# Substitutions in a nanobody against a phage gp6-like head-tail connector protein

Target, the phage gp6-like head-tail connector protein from Bacillota: MALPEGLLDDVKNYVDMTWEDPESEKKLSGIIARGMAYINRIAGSEQDFTEEAKPRELLFDYVRYVRAGALDEYVKNYLPELLALQIDRKVERYADQQTPAE

Starting nanobody, numbered sequentially along the chain: EVQLVESGGGTVQPGGSLRLSCEVSGTLKEGDLVGWDRQAPGKQRELVATIAVSGITAYADSVKGRFAISRDKDKNTVYLEMNNLKPEDTAVYYCDVFDLLNTDPDAEDSWGQGTQVTVSS

Computed backbone of the complex, before any changes:
């Protein structure tokens, strides 16, 4: 629901939204939120979209393509990367439930 | 909704081979991925191989070079050829369908009842 700090502004810069328009920003925020959920579902876990890594790159391009009405082209063009995201998910859950020490 | 029936599991010796089949009831569409997951006792489910309707495939590192996924469009069936099987491949194997064009965060994948593969000497 709420976006990570700074993500909206970063995506606005990525898609060259050069003016402030609350209606456009609300719509963009909705697309970002859906993109985060989309990528998390593929990866099988919540991703960190504030880190410069593949999930963030995939999110920014998801937003660009969805704004153009081209989700099908996004899937086609990024299919190998989306498959890699899904298949490379590795969960090592042996005694790995410890709370970080303070 | 797509329905899936897995078959072809069994018990083999290390180094042996098996072919799993997934019969798909319903129409696969562009954006659908058909995958094979496995779950061993006490472990989380992992996706080991997947094939897109376009024919592009991907494999987990643990099975690359040993497993091959393929699709027979005429029979609407997806196969997993498993070669050089190892004891760590012992698991229940599930076929599933994942729709890359479905953006519903609550969407659930379709999958079958599973087929047991046991690799033991």

All structures and binding effects described here were computed, and none was measured.

## Round 1: L33->P and D109->Y

The first round changed two nanobody loops. L33, in CDR1, had packed against target L83, and D109, in CDR3, had formed a salt bridge with target R41. The variant looked like a worse binder than the starting sequence in the prediction, and it was set aside.

No reliable binding arrangement emerged. Proline restricts the backbone and tyrosine lacks aspartate's charge, so either substitution could have contributed.

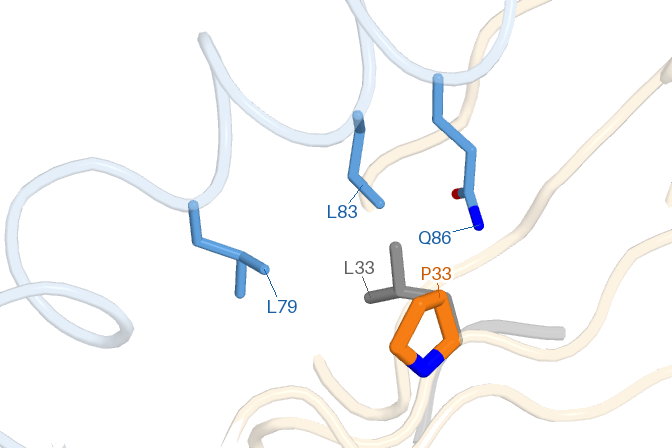
L33->P near target L79, L83 and Q86, with the old side chain in gray, the new one in orange and target residues in blue. Dashes in these pictures mark polar contacts in a single prediction; the text follows the consensus of the predictions, so the two can differ.

## Round 2: T103->D

T103, in CDR3, had only grazed target Y38, Y62 and L71. For this binder, T103->D was predicted to help binding, and the variant became the parent sequence for the next round.

D103 packed against all of those residues and target R34, forming a salt bridge with R34 and a hydrogen bond to Y62. Nearby, binder P105 also came to rest on R34. A carboxylate probably suited this site because the arginine offered an opposite charge and the tyrosine hydroxyl a hydrogen-bond donor.

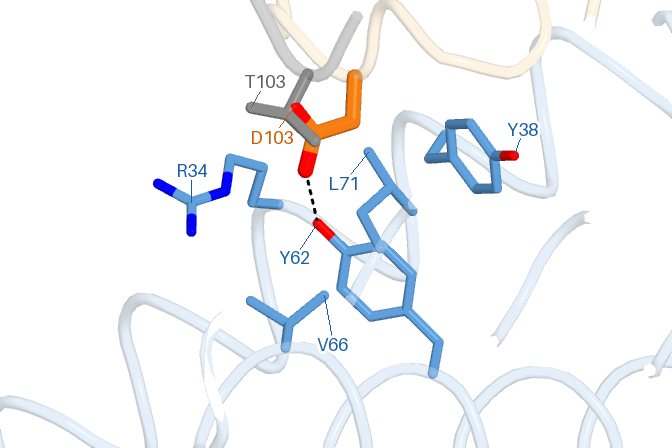
T103->D among target R34, Y38, Y62, V66 and L71.

## Round 3: D109->N

The D109->N variant was built from the parent sequence, replacing the CDR3 aspartate that paired with target R41. Toward the target, it was computed to be neither stronger nor weaker, so D109 stayed.

N109 hardly reached R41, and binder D99 lost its backbone hydrogen bond to that arginine. The salt bridge apparently added little overall, perhaps because water competes well for charged groups at the edge of an interface.

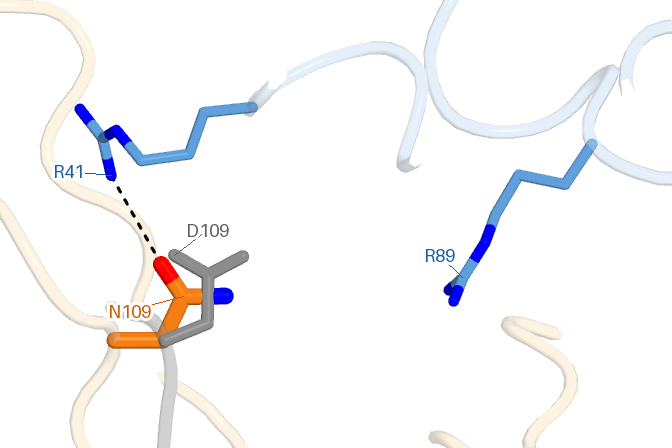
D109->N beside target R41 and R89.

## Round 4: L100->G and N102->D

In CDR3, L100 had packed on target I42, V75 and L82 while its backbone hydrogen-bonded to Y38. N102 had made a backbone hydrogen bond to target R41. Engineered into the parent sequence, L100->G and N102->D greatly loosened predicted binding and were discarded.

The variant could not be placed on the target with confidence. Glycine removed a hydrophobic side chain and would make the loop more flexible, a plausible cause, although the new charge at 102 was not tested separately.

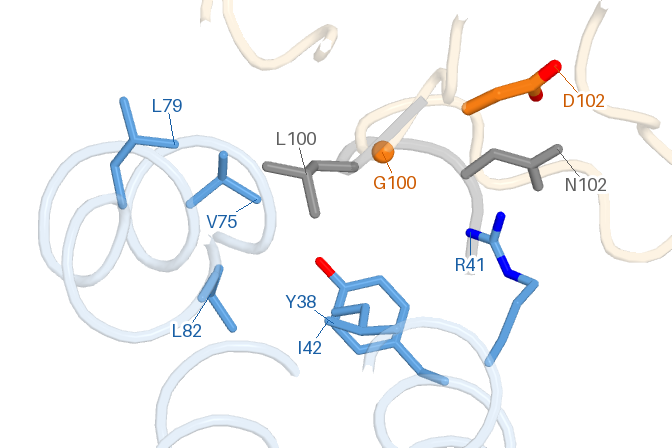
L100->G and N102->D, with the variant laid onto the parent sequence's pose near target Y38, R41, I42, V75 and L82.

## Round 5: I56->L and D96->Q

I56, in CDR2, had rested on target L83, while D96, in CDR3, had just brushed target R89. The predicted affinity with I56->L and D96->Q was an improvement over the parent sequence, and both were carried forward.

L56 spread across target L79, P80 and L83, whereas Q96 only skimmed Q86. Leucine branches farther from the backbone than isoleucine, which may have fitted this nonpolar helical surface better. The pair was tested together, however, so the gain could not be assigned to either.

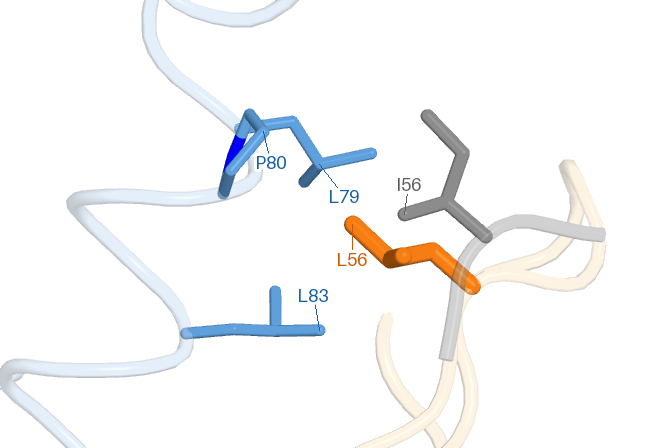
I56->L against target L79, P80 and L83.

## Round 6: F98->Y and D103->W

F98, in CDR3, had packed on target R41 and I42. D103 had held R34 through a salt bridge and a backbone hydrogen bond, hydrogen-bonded to Y62, and packed on Y38 and L71. With F98->Y and D103->W, the nanobody was expected to bind far worse, and neither was kept.

Y98 lay against target Q86 instead, and W103 against A37, Y38 and R41. Binder D99 and N102 lost their backbone hydrogen bonds to R41, and L100 left target L82. Tryptophan was probably too bulky for the aspartate's site, though the tyrosine may have added to the disruption.

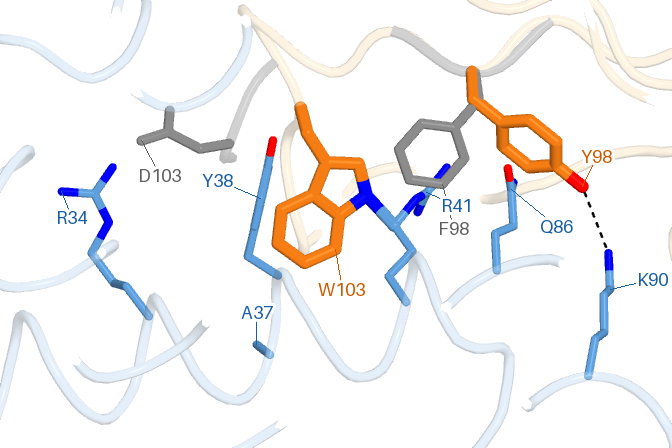
D103->W and F98->Y, with the old binder laid onto the new pose near target R34, A37, Y38, R41 and Q86.

## Round 7: F98->L

This round changed only F98, the ring lying on target R41 and I42. In the prediction, the F98->L variant looked like neither a better nor a worse binder than the parent sequence, which remained in place.

L98 kept the packing on I42 but not on R41. This suggested that a sizeable nonpolar side chain was sufficient here, with no need for an aromatic ring.

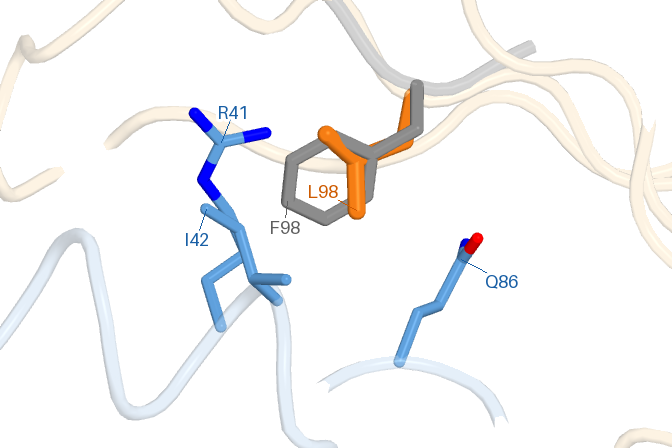
F98->L beside target R41, I42 and Q86.

## Round 8: G31->S and F98->S

G31, in CDR1, had made only glancing contact with target V75, while F98 had covered R41 and I42. For this binder, G31->S with F98->S hindered predicted binding, and the pair was dropped.

S31 still only grazed V75. S98 hydrogen-bonded to target Q86 but gave up the packing, and binder L100 lost touch with target L82. The polar contact may have been a poor trade for hydrophobic cover, although replacing a loop glycine could also have carried a cost.

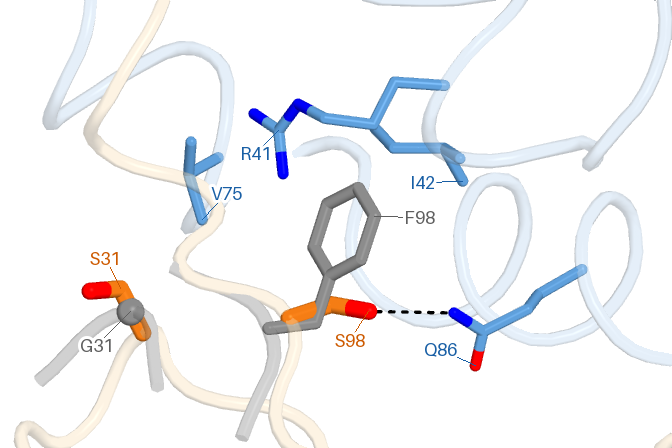
F98->S and G31->S near target R41, I42, V75 and Q86.

## Round 9: L101->F and N102->Q

L101, in CDR3, had packed on target L71, D72 and V75, next to the backbone hydrogen bond between N102 and target R41. A variant carrying L101->F and N102->Q was built from the parent sequence. It was modelled as much the weaker binder and went no further.

F101 kept D72 and V75 but lost L71, while Q102 retained the hydrogen bond and added packing on R41. Their neighbours suffered: L100 left target L82, and D103 lost its backbone bond to R34 and its packing on Y38. The larger side chains may have unsettled a closely fitted loop.

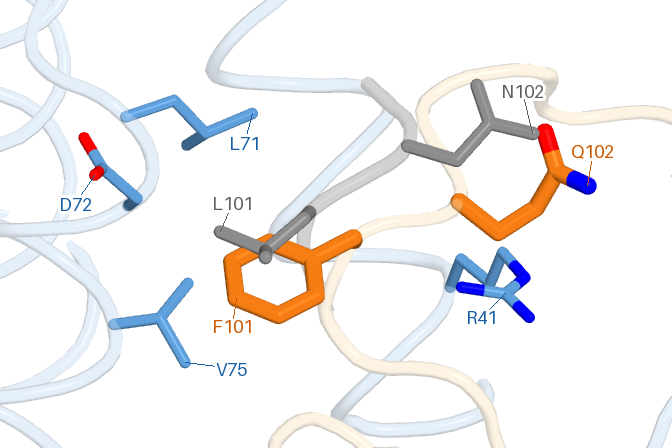
L101->F and N102->Q near target R41, L71, D72 and V75.

## Round 10: A58->T

A58, in CDR2, had sat against target L83 and I87. Introduced into the parent sequence, A58->T sharply weakened computed binding, so alanine was retained.

T58 packed on L83 alone, and the nanobody shifted on the target. Binder T50 lost target L83, A52 lost L79, and F98 lost R41. This single substitution suggested a tight, nonpolar spot with little room for threonine's branch and hydroxyl.

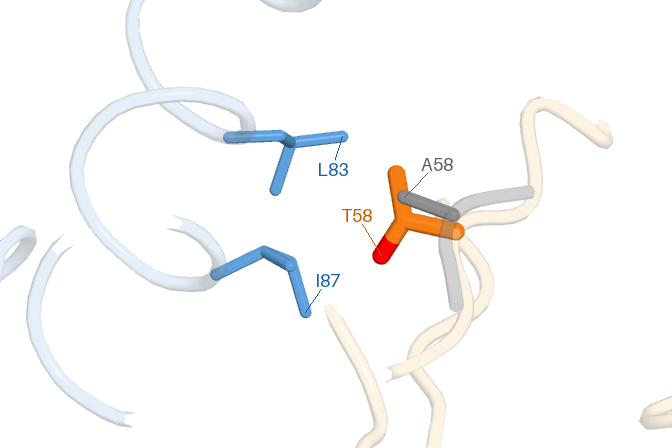
A58->T against target L83 and I87.

## Round 11: F98->Y and D103->T

F98 had lain on target R41 and I42, and D103 had made its polar links to R34 and Y62. Predicted affinity with F98->Y and D103->T declined from that of the parent sequence, and the variant was not adopted.

Y98 preserved the packing and added a hydrogen bond to R41, but T103 only brushed target Y38, Y62 and L71. Binder D99 and A107 also lost their contacts with R41. Since T103->D alone had helped in round 2, its reversal was the likelier cause.

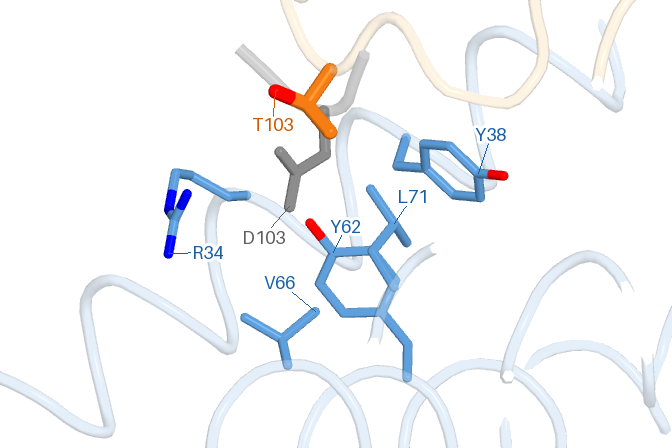
D103->T among target R34, Y38, Y62, V66 and L71.

## Round 12: L33->V and L100->A

Both substitutions shortened a leucine. L33 had packed on target L83, and L100 on I42, V75 and L82, with a backbone hydrogen bond to Y38. Once L33->V and L100->A were made, the nanobody was predicted to bind far worse, so both leucines stayed.

V33 hardly touched target L79, and A100 kept only V75 and the backbone bond. The nanobody moved: its L47 gained contact with target L83, but A52, L56 and F98 lost L79, L83 and R41, respectively. As in round 4, lost hydrophobic bulk at 100 was a plausible cause, though it was again not isolated.

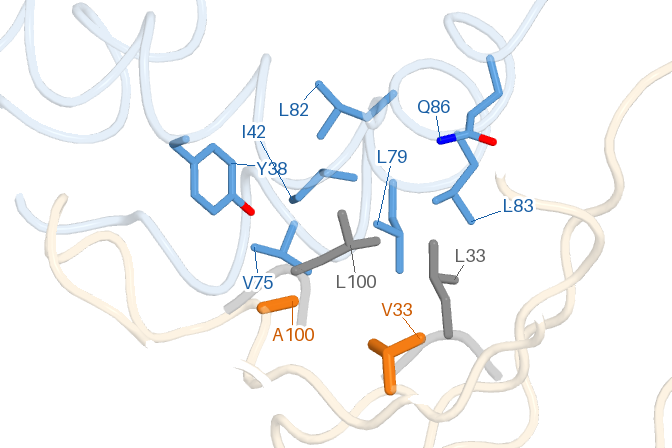
L100->A and L33->V near target Y38, I42, V75, L79, L82 and L83.

## Round 13: L101->Y and N102->P

L101 had spanned target L71, D72 and V75, and N102 had been linked through the backbone to R41. The L101->Y and N102->P variant looked like a much worse binder than the parent sequence when modelled, and it was rejected.

Y101 packed only on V75, while P102 lay on target Y38 without the R41 bond. The binding position shifted, binder T50 left target L83, and D103 lost its salt bridge and backbone bond to R34. An aromatic at 101 and a rigid proline at 102 could each have distorted the loop.

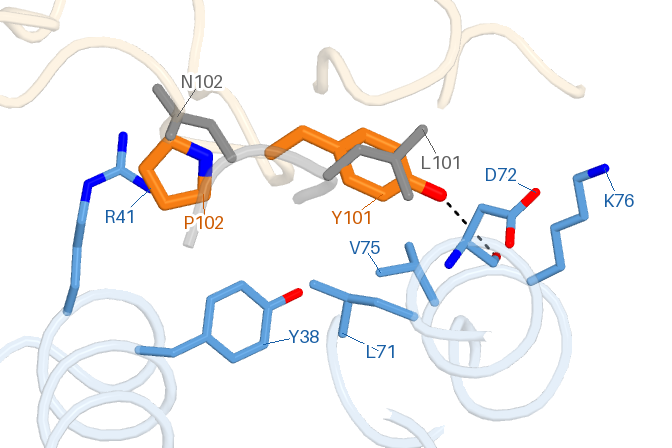
L101->Y and N102->P near target Y38, R41, L71, D72 and V75.

## Round 14: Q96->D and D103->T

These substitutions restored two starting residues. Q96 had only skimmed target Q86, whereas D103 had engaged R34, Y38, Y62 and L71. For this binder, Q96->D with D103->T was computed to hinder binding severely, and the parent sequence stood.

D96 formed a salt bridge with target R89, but T103 was left grazing L71. Binder T50 lost target L83, and D99 lost its backbone bond to R41. The new bridge apparently could not make up for the contacts lost at 103, and D96 may itself have been unfavourable.

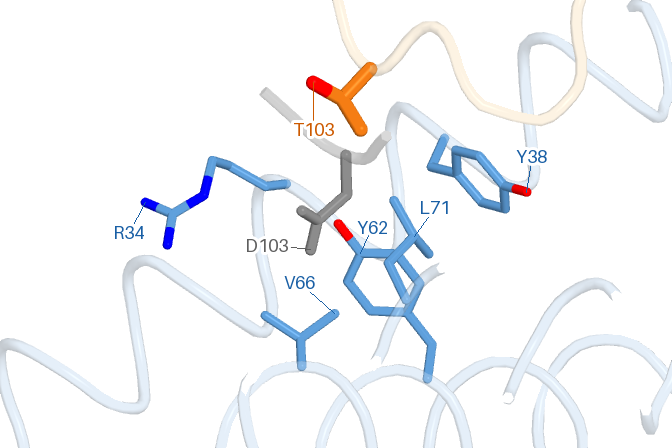
D103->T beside target R34, Y38, Y62, V66 and L71.

## Round 15: D32->Y and F98->L

D32, in CDR1, had no lasting contact with the target, while F98 had packed on R41 and I42. The variant with D32->Y and F98->L was predicted to be the stronger binder, and it became the new parent sequence.

L98 packed on both R41 and I42, and Y32 made no persistent target contact. Binder L33 gained packing on target Q86 and D109 a salt bridge with R89, while D99 lost its backbone bond to R41. Because F98->L alone had been neutral, the gain probably involved Y32, alone or together with L98. Its own contacts did not explain how.

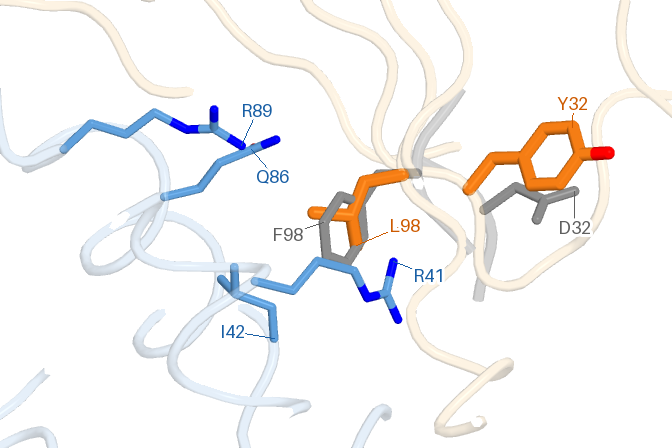
F98->L and D32->Y near target R41, I42, Q86 and R89.

## Round 16: S54->V and D103->E

S54, in CDR2, had lightly touched target L79. In the new parent sequence, D103 packed on target R34, Y38, Y62 and L71 and hydrogen-bonded to Y62, though the R34 salt bridge was no longer evident. Engineered into this background, S54->V and D103->E loosened predicted binding and were not retained.

V54 came no more firmly against L79, and E103 packed only on L71. Glutamate keeps the charge but is longer by a methylene, which suggested that the site depended on fit as well as charge. An effect of V54 could not be excluded.

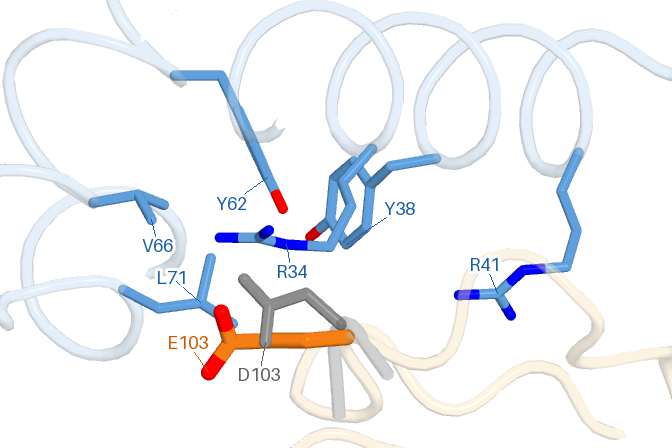
D103->E among target R34, Y38, R41, Y62 and L71.

## Round 17: Q96->H and D103->I

Q96 had brushed target Q86 and R89, and D103 had occupied its site between R34, Y38, Y62 and L71. Expected affinity with Q96->H and D103->I fell below that of the parent sequence, which was kept.

H96 made the same faint contacts, while I103 only grazed R34 and L71. Binder D37 replaced D109 as the salt-bridge partner of target R89, and L33 lost Q86. Isoleucine's side chain cannot hydrogen-bond to Y62, a likely contributor, although the histidine was not tested alone.

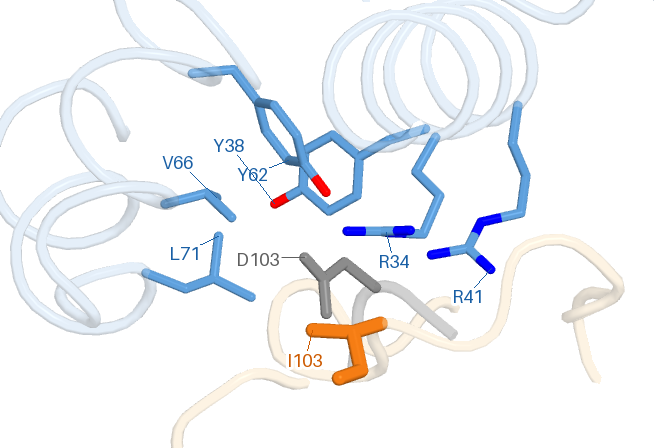
D103->I among target R34, Y38, R41, Y62 and L71.

## Round 18: E108->D

E108, in CDR3, had made only marginal contact with target R41. With E108->D, the nanobody was predicted to bind about equally well, so the parent sequence was left unchanged.

D108 was just as loosely associated with R41. Shortening a peripheral side chain while keeping its charge probably altered little at the interface.

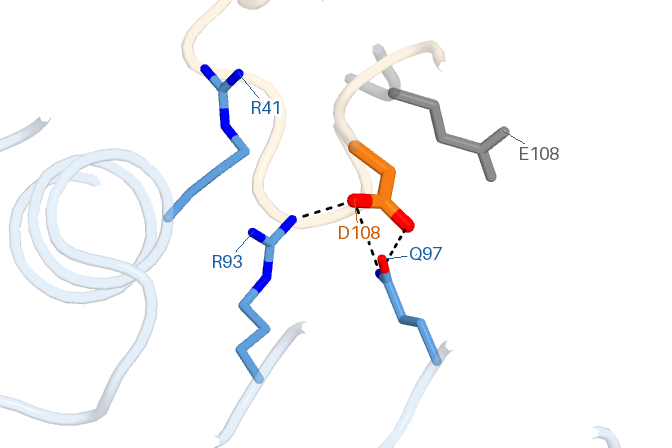
E108->D near target R41, R93 and Q97.

## The final design

The best design came from round 15 and carried D32->Y, I56->L, D96->Q, F98->L and T103->D. It was predicted to bind far better than the starting nanobody, with a confidently modelled interface.

Final sequence: EVQLVESGGGTVQPGGSLRLSCEVSGTLKEGYLVGWDRQAPGKQRELVATIAVSGLTAYADSVKGRFAISRDKDKNTVYLEMNNLKPEDTAVYYCQVLDLLNDDPDAEDSWGQGTQVTVSS

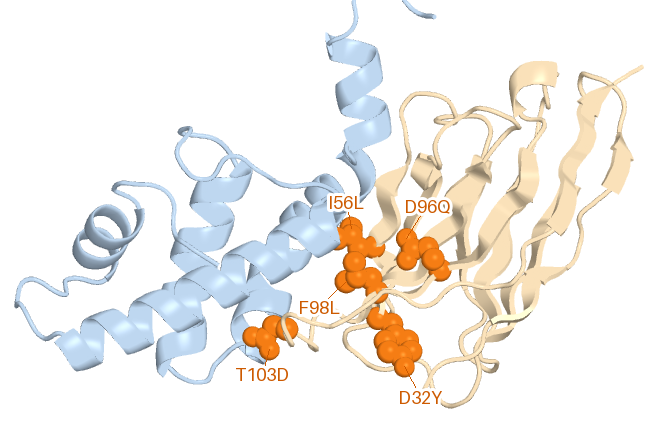
The whole final complex, with the target in pale blue, the binder in pale orange and side chains that differ from the start as orange spheres.

## What the predictions favored against this target

Much of the interface rested on CDR3. The predictions favored a sizeable nonpolar residue at binder position 98 against target R41 and I42, leucine at 100 against I42, V75 and L82, and leucine at 101 against L71, D72 and V75. Backbone hydrogen bonds linked L100 to target Y38 and N102 to R41. At 103 they favored aspartate, short and able to hydrogen-bond to target Y62 beside R34. Variants with threonine, tryptophan, glutamate or isoleucine there all fared worse.

A second patch covered target L79, P80, L83 and I87. Here the best design used leucines at binder positions 33 and 56 and small alanines at 52 and 58, supported by T50 and framework L47. Y32 and Q96 arrived in favorable pairs but had no clear contact role, and the acidic residues at 108 and 109 tolerated conservative changes.

The predictions argued against threonine at 58 and against losing the aspartate at 103. On the evidence of paired substitutions, they also disfavored shrinking L100, placing aromatics at 101, introducing proline at 33 or 102, and trading the packing at 98 for a small polar side chain.